Scientist: What surface does the binder cover on this target, a carrier domain-containing protein from Sphingomonadaceae?

Colleague: Mainly a helical face with exposed hydrophobic side chains bordered by acidic ones, plus neighbouring loops. The effects on binding and the structures we discuss all come from a prediction model, with no laboratory measurement behind them.

Scientist: The target sequence is: MSTADQVMTIIAKQLKRDPSSVTLDLDLQEAGFESLDVIETVFEIEDQWDIDINFNANTASMEQFRTVADVVRLVDEAIAAKGAV

The starting design, a three-helix minibinder of 92 residues, is: NRVRRKLRRFLRRLLAEAAGGEGEESEEEGELIERYAPRFLRKVREFDYYAELRKRNPKRAPEAARIMAEIFNQMRDLVNEYKREVRALLAQ

Predicted starting complex, target first:
């Protein structure tokens, strides 16, 4: 499974929706993601890939954290940076 | 009260993962969860406030997003602190 497919599966599970209903352009807040859902999802991702997702690298990260595609991009970036411990 | 229940479930899940699976929760584990739950709840409520501001006020959305990022990083630090305390408790 691709990173995108795995992230979409995690998000679908958190939303209690069929994975087929989760698209890359899905707005997380409009889909019903509350703050705790975001936090749980990010930590599930961090545990799955043994990575750290950090929003303080630049101020635009959270402004660009709105859709499923944004989550996938952050995960891909963190995986690429993996190896720093 | 719904957020509080979700928080306790989240903290219990993290504890169970550290313990190698779901087992009986000890009194000490429950006390640790109760110690951290109010700290998490405060951060969740702050995050939710700014998430709503970002959604409803386009003029202030960049400010709200910046603050949300700060709060999320604080929550990440809090999760790591909690995980360390869980591991210390289980090692006793």
């Amino acid at each position: 499974m691709s990173t995108a497919d795995q992230v979409m599966t995690i998000i679908a599970k958190q939303l209690k929706r069929d994975p087929s209903s989760v698209t890359l352009d899905l707005d997380l807040q409009e889909a019903g993601f509350e703050s705790l859902d975001v936090i749980e999802t990010v930590f599930e991702i961090e545990d799955q890939w043994d990575i750290d997702i950090n929003f303080n690298a630049n101020t635009a990260s959270m402004e660009q954290f709105r859709t499923v595609a944004d989550v996938v991009r952050l995960v891909d970036e963190a995986i690429a940076a993996k190896g720093a411990v | 009260n719904r957020v509080r229940r979700k928080l306790r479930r989240f903290l219990r899940r993290l504890l169970a993962e550290a313990a190698g699976g779901e087992g009986e929760e000890s009194e000490e584990e429950g006390e640790l969860i109760e110690r951290y739950a109010p700290r998490f709840l405060r951060k969740v409520r702050e995050f939710d406030y700014y998430a709503e501001l970002r959604k409803r006020n386009p003029k202030r959305a960049p400010e709200a997003a910046r603050i949300m990022a700060e709060i999320f990083n604080q929550m990440r630090d809090l999760v790591n602190e909690y995980k360390r305390e869980v591991r210390a408790l289980l090692a006793q």

How does p.Asp48Lys with p.Ala51Glu, both in helix 2, fare?

Colleague: Predicted affinity is about the same, so the start remains the running best. The hydrogen bond to target Ser35 passes from binder Asp48 to the new Glu51, while Lys48 finds no steady partner. The binder also shifts, gaining a salt bridge to target Glu44 but leaving Met62.

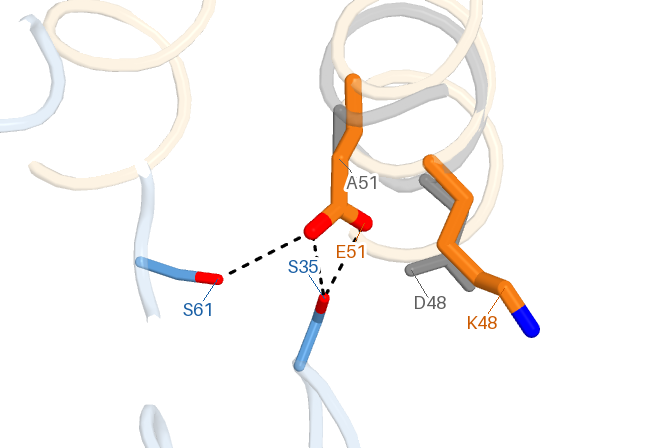
Swaps p.Asp48Lys and p.Ala51Glu with target Ser35 and Ser61, old binder overlaid on the new pose (old side chains gray, new orange, target blue). Throughout, dashed lines are the polar contacts of just the one model drawn; only those that persist from model to model count as bonds in the text.

Scientist: What about p.Asp48Lys with p.Val44Phe, also in helix 2?

Colleague: Predicted affinity rises, and this becomes the running best. Binder Val44 only grazes target Ser35, Leu36 and Ile39, whereas the larger phenylalanine rests against them. Lys48 again gives up its hydrogen bond, and the pose shifts, bringing binder Arg13 to target Gln14 and Glu44. Covering hydrophobic surface plausibly helps, though neither swap appears alone.

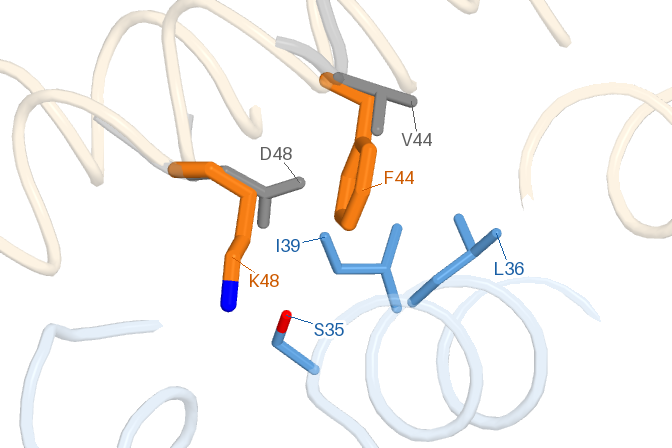
Swaps p.Val44Phe and p.Asp48Lys with target Ser35, Leu36 and Ile39, old binder overlaid on the new pose.

Scientist: And p.Phe10Leu in helix 1 with p.Phe72Val in helix 3?

Colleague: Predicted affinity falls sharply, with no reliable placement of the binder. In the running best, both rings touch target Phe43, with binder Phe72 also covering target Ile39, Val42 and Phe55. Shrinking both may leave too little hydrophobic contact.

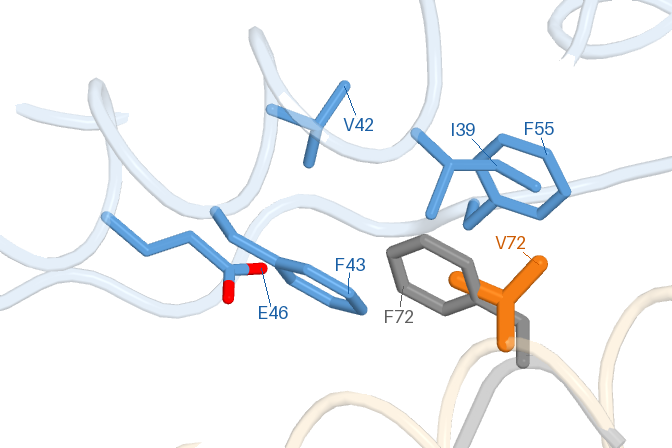
Swap p.Phe72Val overlaid on the earlier pose, with target Ile39, Val42, Phe43 and Phe55.

Scientist: How about p.Lys6Arg in helix 1 with p.Arg42Ala in helix 2?

Colleague: Predicted affinity is lower. Binder Arg6 keeps lysine's salt bridges to target Glu34 and Asp37 and adds Glu40, but binder Arg13 loses its bridge to target Glu44. Binder position 42 has no steady contact either way. The contacts don't clearly explain the drop.

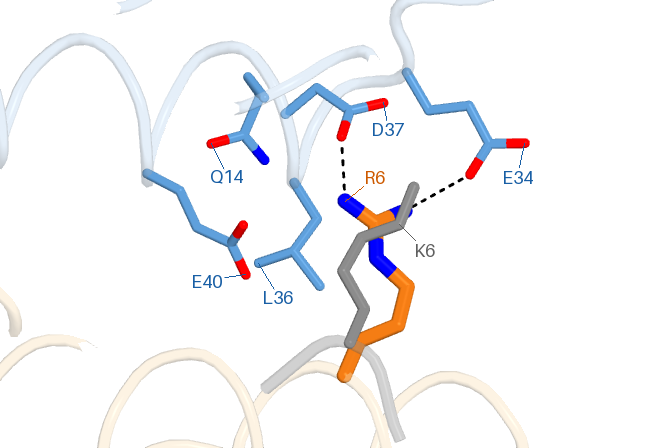
Swap p.Lys6Arg with target Glu34, Leu36, Asp37 and Glu40.

Scientist: What does p.Ala69Asn do in helix 3?

Colleague: It leaves predicted affinity essentially unchanged and isn't kept. Alanine just brushes target Phe55, while asparagine lies against target Asn56 and hydrogen-bonds to the Ala57 backbone. Such a bond may merely replace one with water.

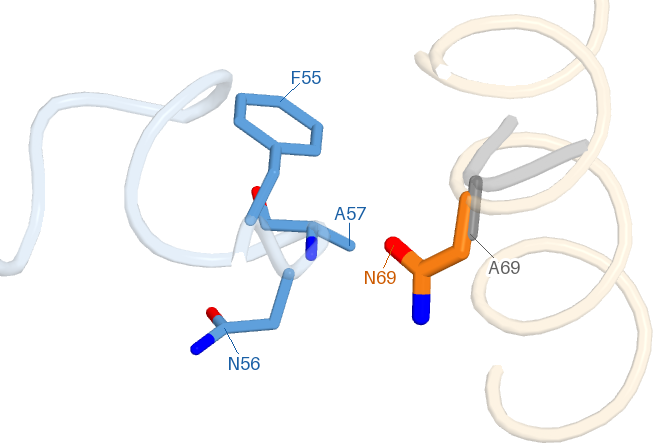
Swap p.Ala69Asn with target Phe55, Asn56 and Ala57.

Scientist: And p.Phe44Tyr with p.Phe72Met?

Colleague: Predicted affinity is much lower. Binder Tyr44 loses target Ile39, while Met72 keeps the old ring's partners. The pose shifts, and binder Phe40 and Phe47 leave target Phe43 and Phe55, respectively. The added hydroxyl or the flexible methionine may fit this hydrophobic patch less well.

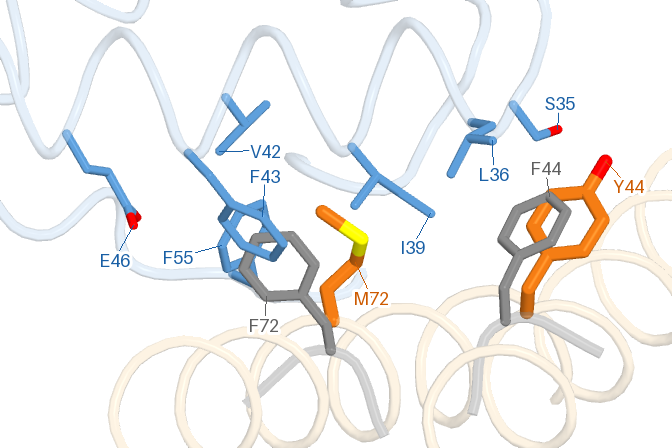
Swaps p.Phe44Tyr and p.Phe72Met with target Leu36, Ile39, Phe43 and Phe55.

Scientist: What happens with p.Glu17Arg in helix 1?

Colleague: Predicted affinity is higher, making this the running best. The glutamate pairs with target Lys13 but sits near the like charge of target Glu44. Arginine instead forms salt bridges with target Glu44 and Asp47, and binder Leu14 settles against Asp47. Turning repulsion into attraction at this acidic edge is the likely reason.

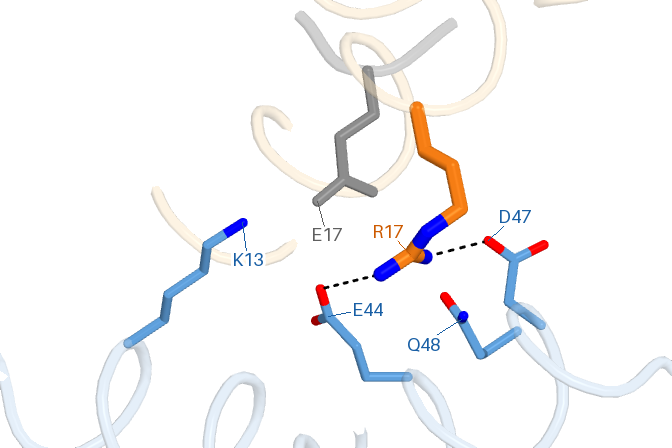
Swap p.Glu17Arg with target Lys13, Glu44, Asp47 and Gln48.

Scientist: And p.Leu14His in helix 1 with p.Phe44Arg?

Colleague: Predicted affinity falls a long way. Binder residue 14 moves from target Asp47 to Phe43, and the pose shifts. Binder Arg44 gains a salt bridge to target Glu34 but abandons Leu36 and Ile39, probably a poor trade for hydrophobic cover, though the histidine may contribute.

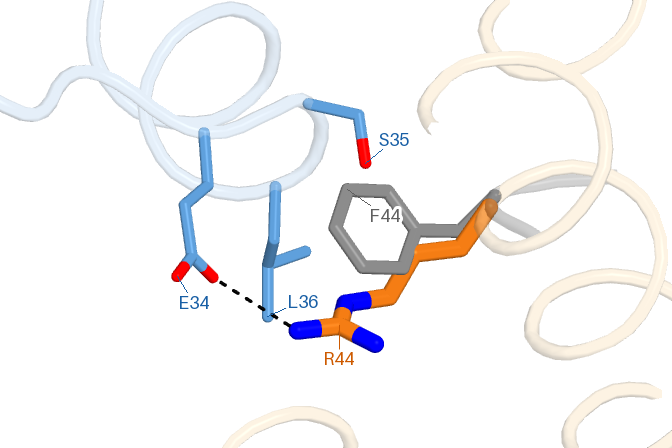
Swap p.Phe44Arg with target Glu34, Ser35 and Leu36, old binder overlaid on the new pose.

Scientist: What about p.Arg17His with p.Lys83His in helix 3?

Colleague: Predicted affinity is far lower, and the model can't position the binder with confidence. Both original residues form salt bridges with target Asp47. Histidine is shorter and mostly uncharged at neutral pH, so it presumably replaces neither.

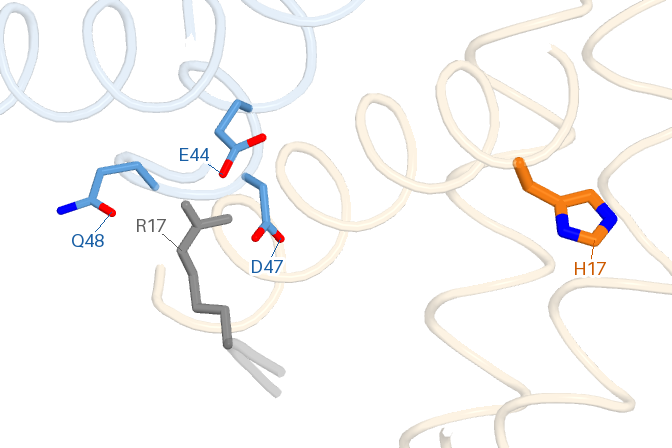
Swap p.Arg17His overlaid on the earlier pose, with target Glu44, Asp47 and Gln48.

Scientist: How does p.Lys6Ser fare?

Colleague: Predicted affinity holds about level, and the running best stands. Lysine's bridges to target Glu34 and Asp37 and its contact with Leu36 give way to a hydrogen bond with Glu40. Those bridges apparently add little.

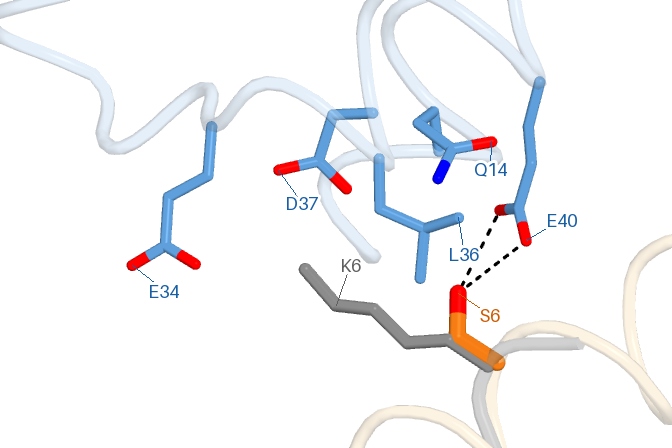
Swap p.Lys6Ser with target Glu34, Leu36, Asp37 and Glu40.

Scientist: And p.Arg13Lys in helix 1 with p.Phe72Leu?

Colleague: There's a large fall in predicted affinity. Lysine at binder position 13 keeps the bridge to target Glu44 but loses arginine's hydrogen bond to Gln14. Binder Leu72 touches target Ile39 and Phe55 but misses Val42 and Phe43. Either loss could matter.

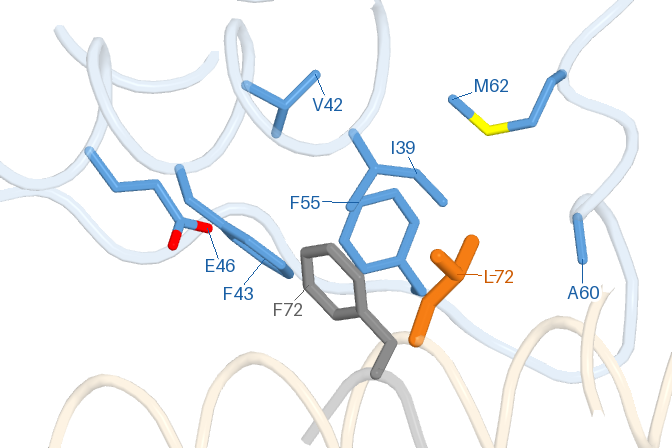
Swap p.Phe72Leu with target Ile39, Val42, Phe43 and Phe55.

Scientist: What about p.Phe44Leu alone?

Colleague: Predicted affinity falls steeply. Leucine still touches target Leu36 but no longer Ile39, and binder Lys6 and Arg13 lose bridges to target Glu34 and Glu44. This single swap suggests that hydrophobicity isn't enough here, and that the ring's size and shape help seat the binder.

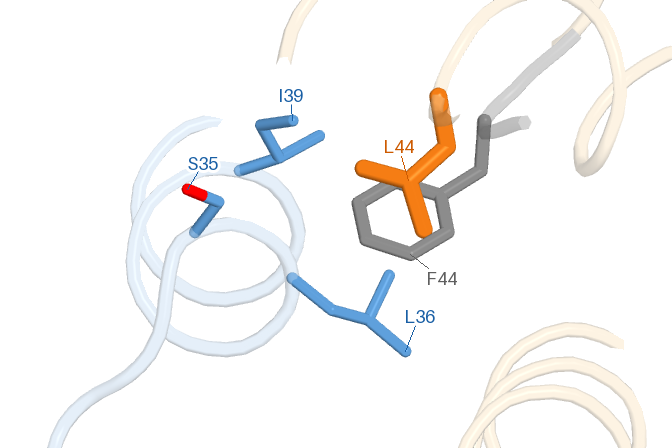
Swap p.Phe44Leu with target Ser35, Leu36 and Ile39.

Scientist: And p.Arg13Gln with p.Lys83Glu?

Colleague: Predicted affinity is much lower, without a trustworthy pose. The swaps remove the charges that pair with target Glu44 and Asp47, and binder Glu83 would probably repel that aspartate.

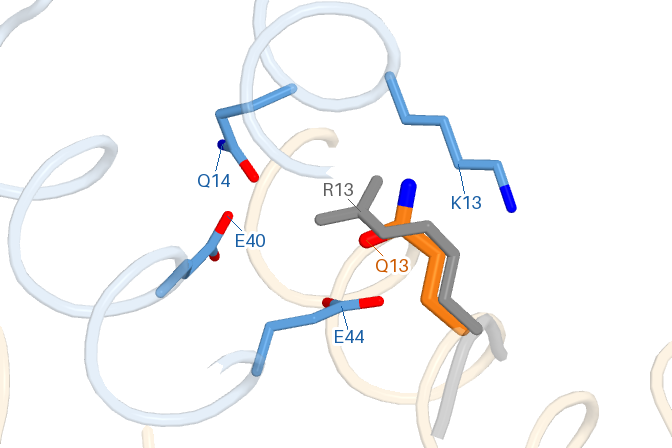
Swap p.Arg13Gln overlaid on the earlier pose, with target Lys13, Gln14, Glu40 and Glu44.

Scientist: How about p.Phe47Tyr in helix 2 with p.Met75Tyr in helix 3?

Colleague: Predicted affinity falls substantially. Binder Tyr47 keeps target Ile39 but loses Phe55 and Ala60, and binder Arg54 leaves target Ala57 and Asn58. Binder Tyr75 keeps methionine's contacts with target Ile39 and Phe43. The added bulk and hydroxyls may crowd this nonpolar region.

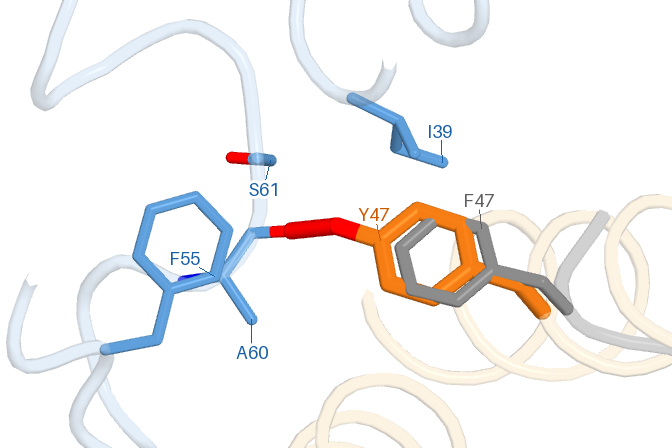
Swap p.Phe47Tyr with target Ile39, Phe55 and Ala60.

Scientist: And p.Leu7Val in helix 1 with p.Arg54Lys in helix 2?

Colleague: Predicted affinity rises, so both join the running best. Valine keeps leucine's contact with target Leu36. Lysine rests on target Asn58, where arginine hydrogen-bonds to it and touches Ala57. Binder Met68 moves to target Asn58 and binder Phe72 reaches target Ala57, while some other contacts go. The loop may fit better, but the cause is unclear.

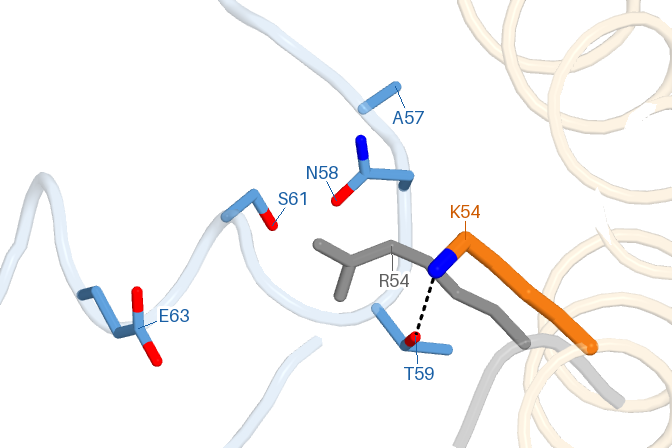
Swap p.Arg54Lys with target Ala57, Asn58 and Thr59.

Scientist: What about p.Phe10Leu with p.Leu14Phe?

Colleague: Predicted affinity is far lower. Binder Leu10 loses target Phe43, which the new Phe14 picks up, and binder Arg13 and Arg17 stop lying against target Glu44. A ring one helical turn along apparently can't stand in for the original, or brings its own penalty.

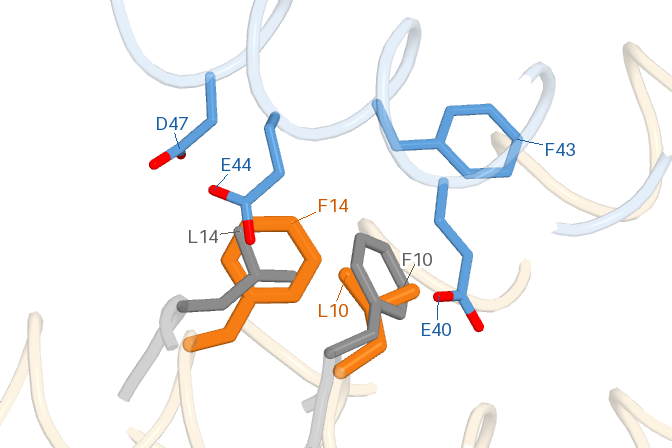
Swaps p.Phe10Leu and p.Leu14Phe with target Glu40, Phe43, Glu44 and Asp47.

Scientist: And p.Ala51Glu with p.Phe72Val?

Colleague: Predicted affinity barely moves, so neither is kept. Binder Val72 retains target Phe43 and Phe55 but loses Ile39 and Ala57. Binder Glu51 adds a hydrogen bond to target Ser35, and binder Arg76 a bridge to target Asp52. These may compensate, or the ring at 72 may matter less than the earlier pairs suggest.

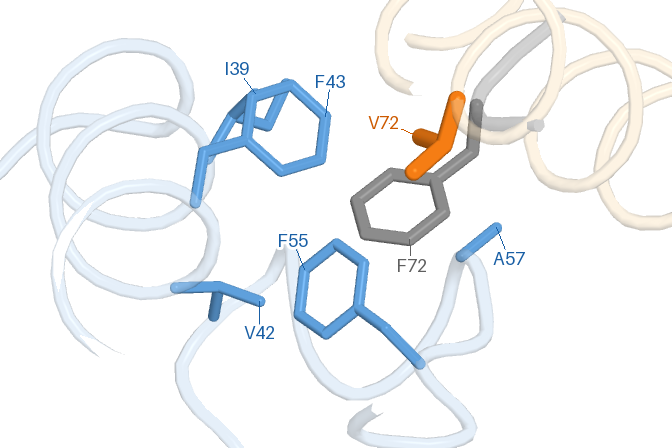
Swap p.Phe72Val with target Ile39, Phe43, Phe55 and Ala57.

Scientist: How does p.Leu14Asp with p.Arg17His fare?

Colleague: Predicted affinity falls markedly. Neither new residue holds a steady contact, so leucine's packing and arginine's salt bridges at target Glu44 and Asp47 both vanish. Aspartate also brings negative charge toward an acidic patch, which probably adds to the cost.

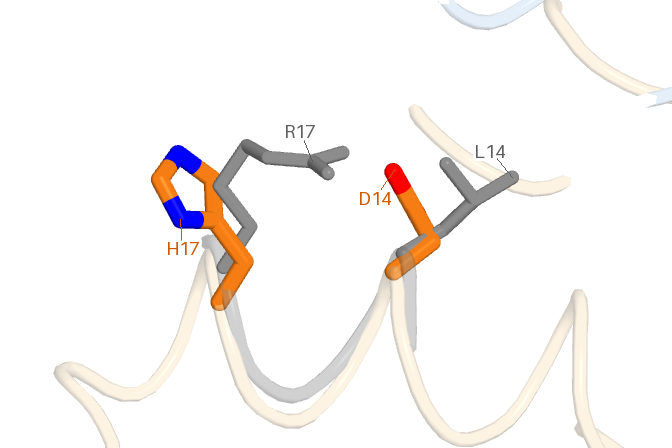
Swaps p.Leu14Asp and p.Arg17His, old binder overlaid on the new pose, with no target residue near enough to draw.

Scientist: And p.Phe44Leu with p.Arg76Glu in helix 3?

Colleague: Predicted affinity is much lower. Binder Arg76 bridges to target Glu46 and hydrogen-bonds to the Ile53 backbone; glutamate loses both and faces like charges on target Glu46 and Asp52. The pose shifts, and binder Leu44 again misses target Ile39. That leucine is costly alone, so the charge reversal's share is uncertain.

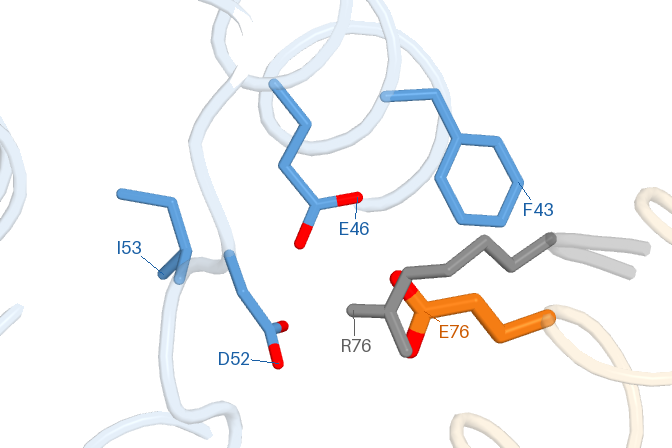
Swap p.Arg76Glu with target Phe43, Glu46, Asp52 and Ile53.

Scientist: Which design is best overall?

Colleague: The one carrying p.Leu7Val, p.Glu17Arg, p.Val44Phe, p.Asp48Lys and p.Arg54Lys. Its predicted affinity is far higher than the start's, and its interface is modelled with confidence.

Its sequence is: NRVRRKVRRFLRRLLARAAGGEGEESEEEGELIERYAPRFLRKFREFKYYAELKKRNPKRAPEAARIMAEIFNQMRDLVNEYKREVRALLAQ

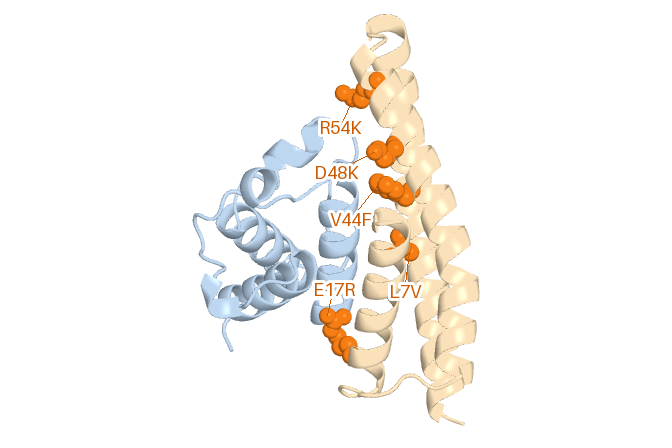
The final complex, target pale blue and binder pale orange, with side chains that differ from the start as orange spheres.

Scientist: So what does this target want from a binder?

Colleague: The predictions favor hydrophobic cover over target Leu36, Ile39, Phe43 and Phe55, supplied chiefly by binder Phe10, Phe44, Phe47, Phe72 and Met75. The case for phenylalanine is clearest at binder position 44, while 72 can take valine in at least one setting.

Around that patch they favor long, positive side chains: binder Arg13, Arg17, Arg76 and Lys83 facing target Glu44, Glu46 and Asp47. Only Arg17 is supported by a single swap. Binder position 6 tolerates losing its charge, and an extra hydrogen bond at 69 brings no clear predicted gain.

They argue against leucine or polar replacements at binder position 44 and, from paired swaps, against shrinking binder Phe10, adding tyrosines over the hydrophobic patch, or setting histidines or acids against the target's acidic edge.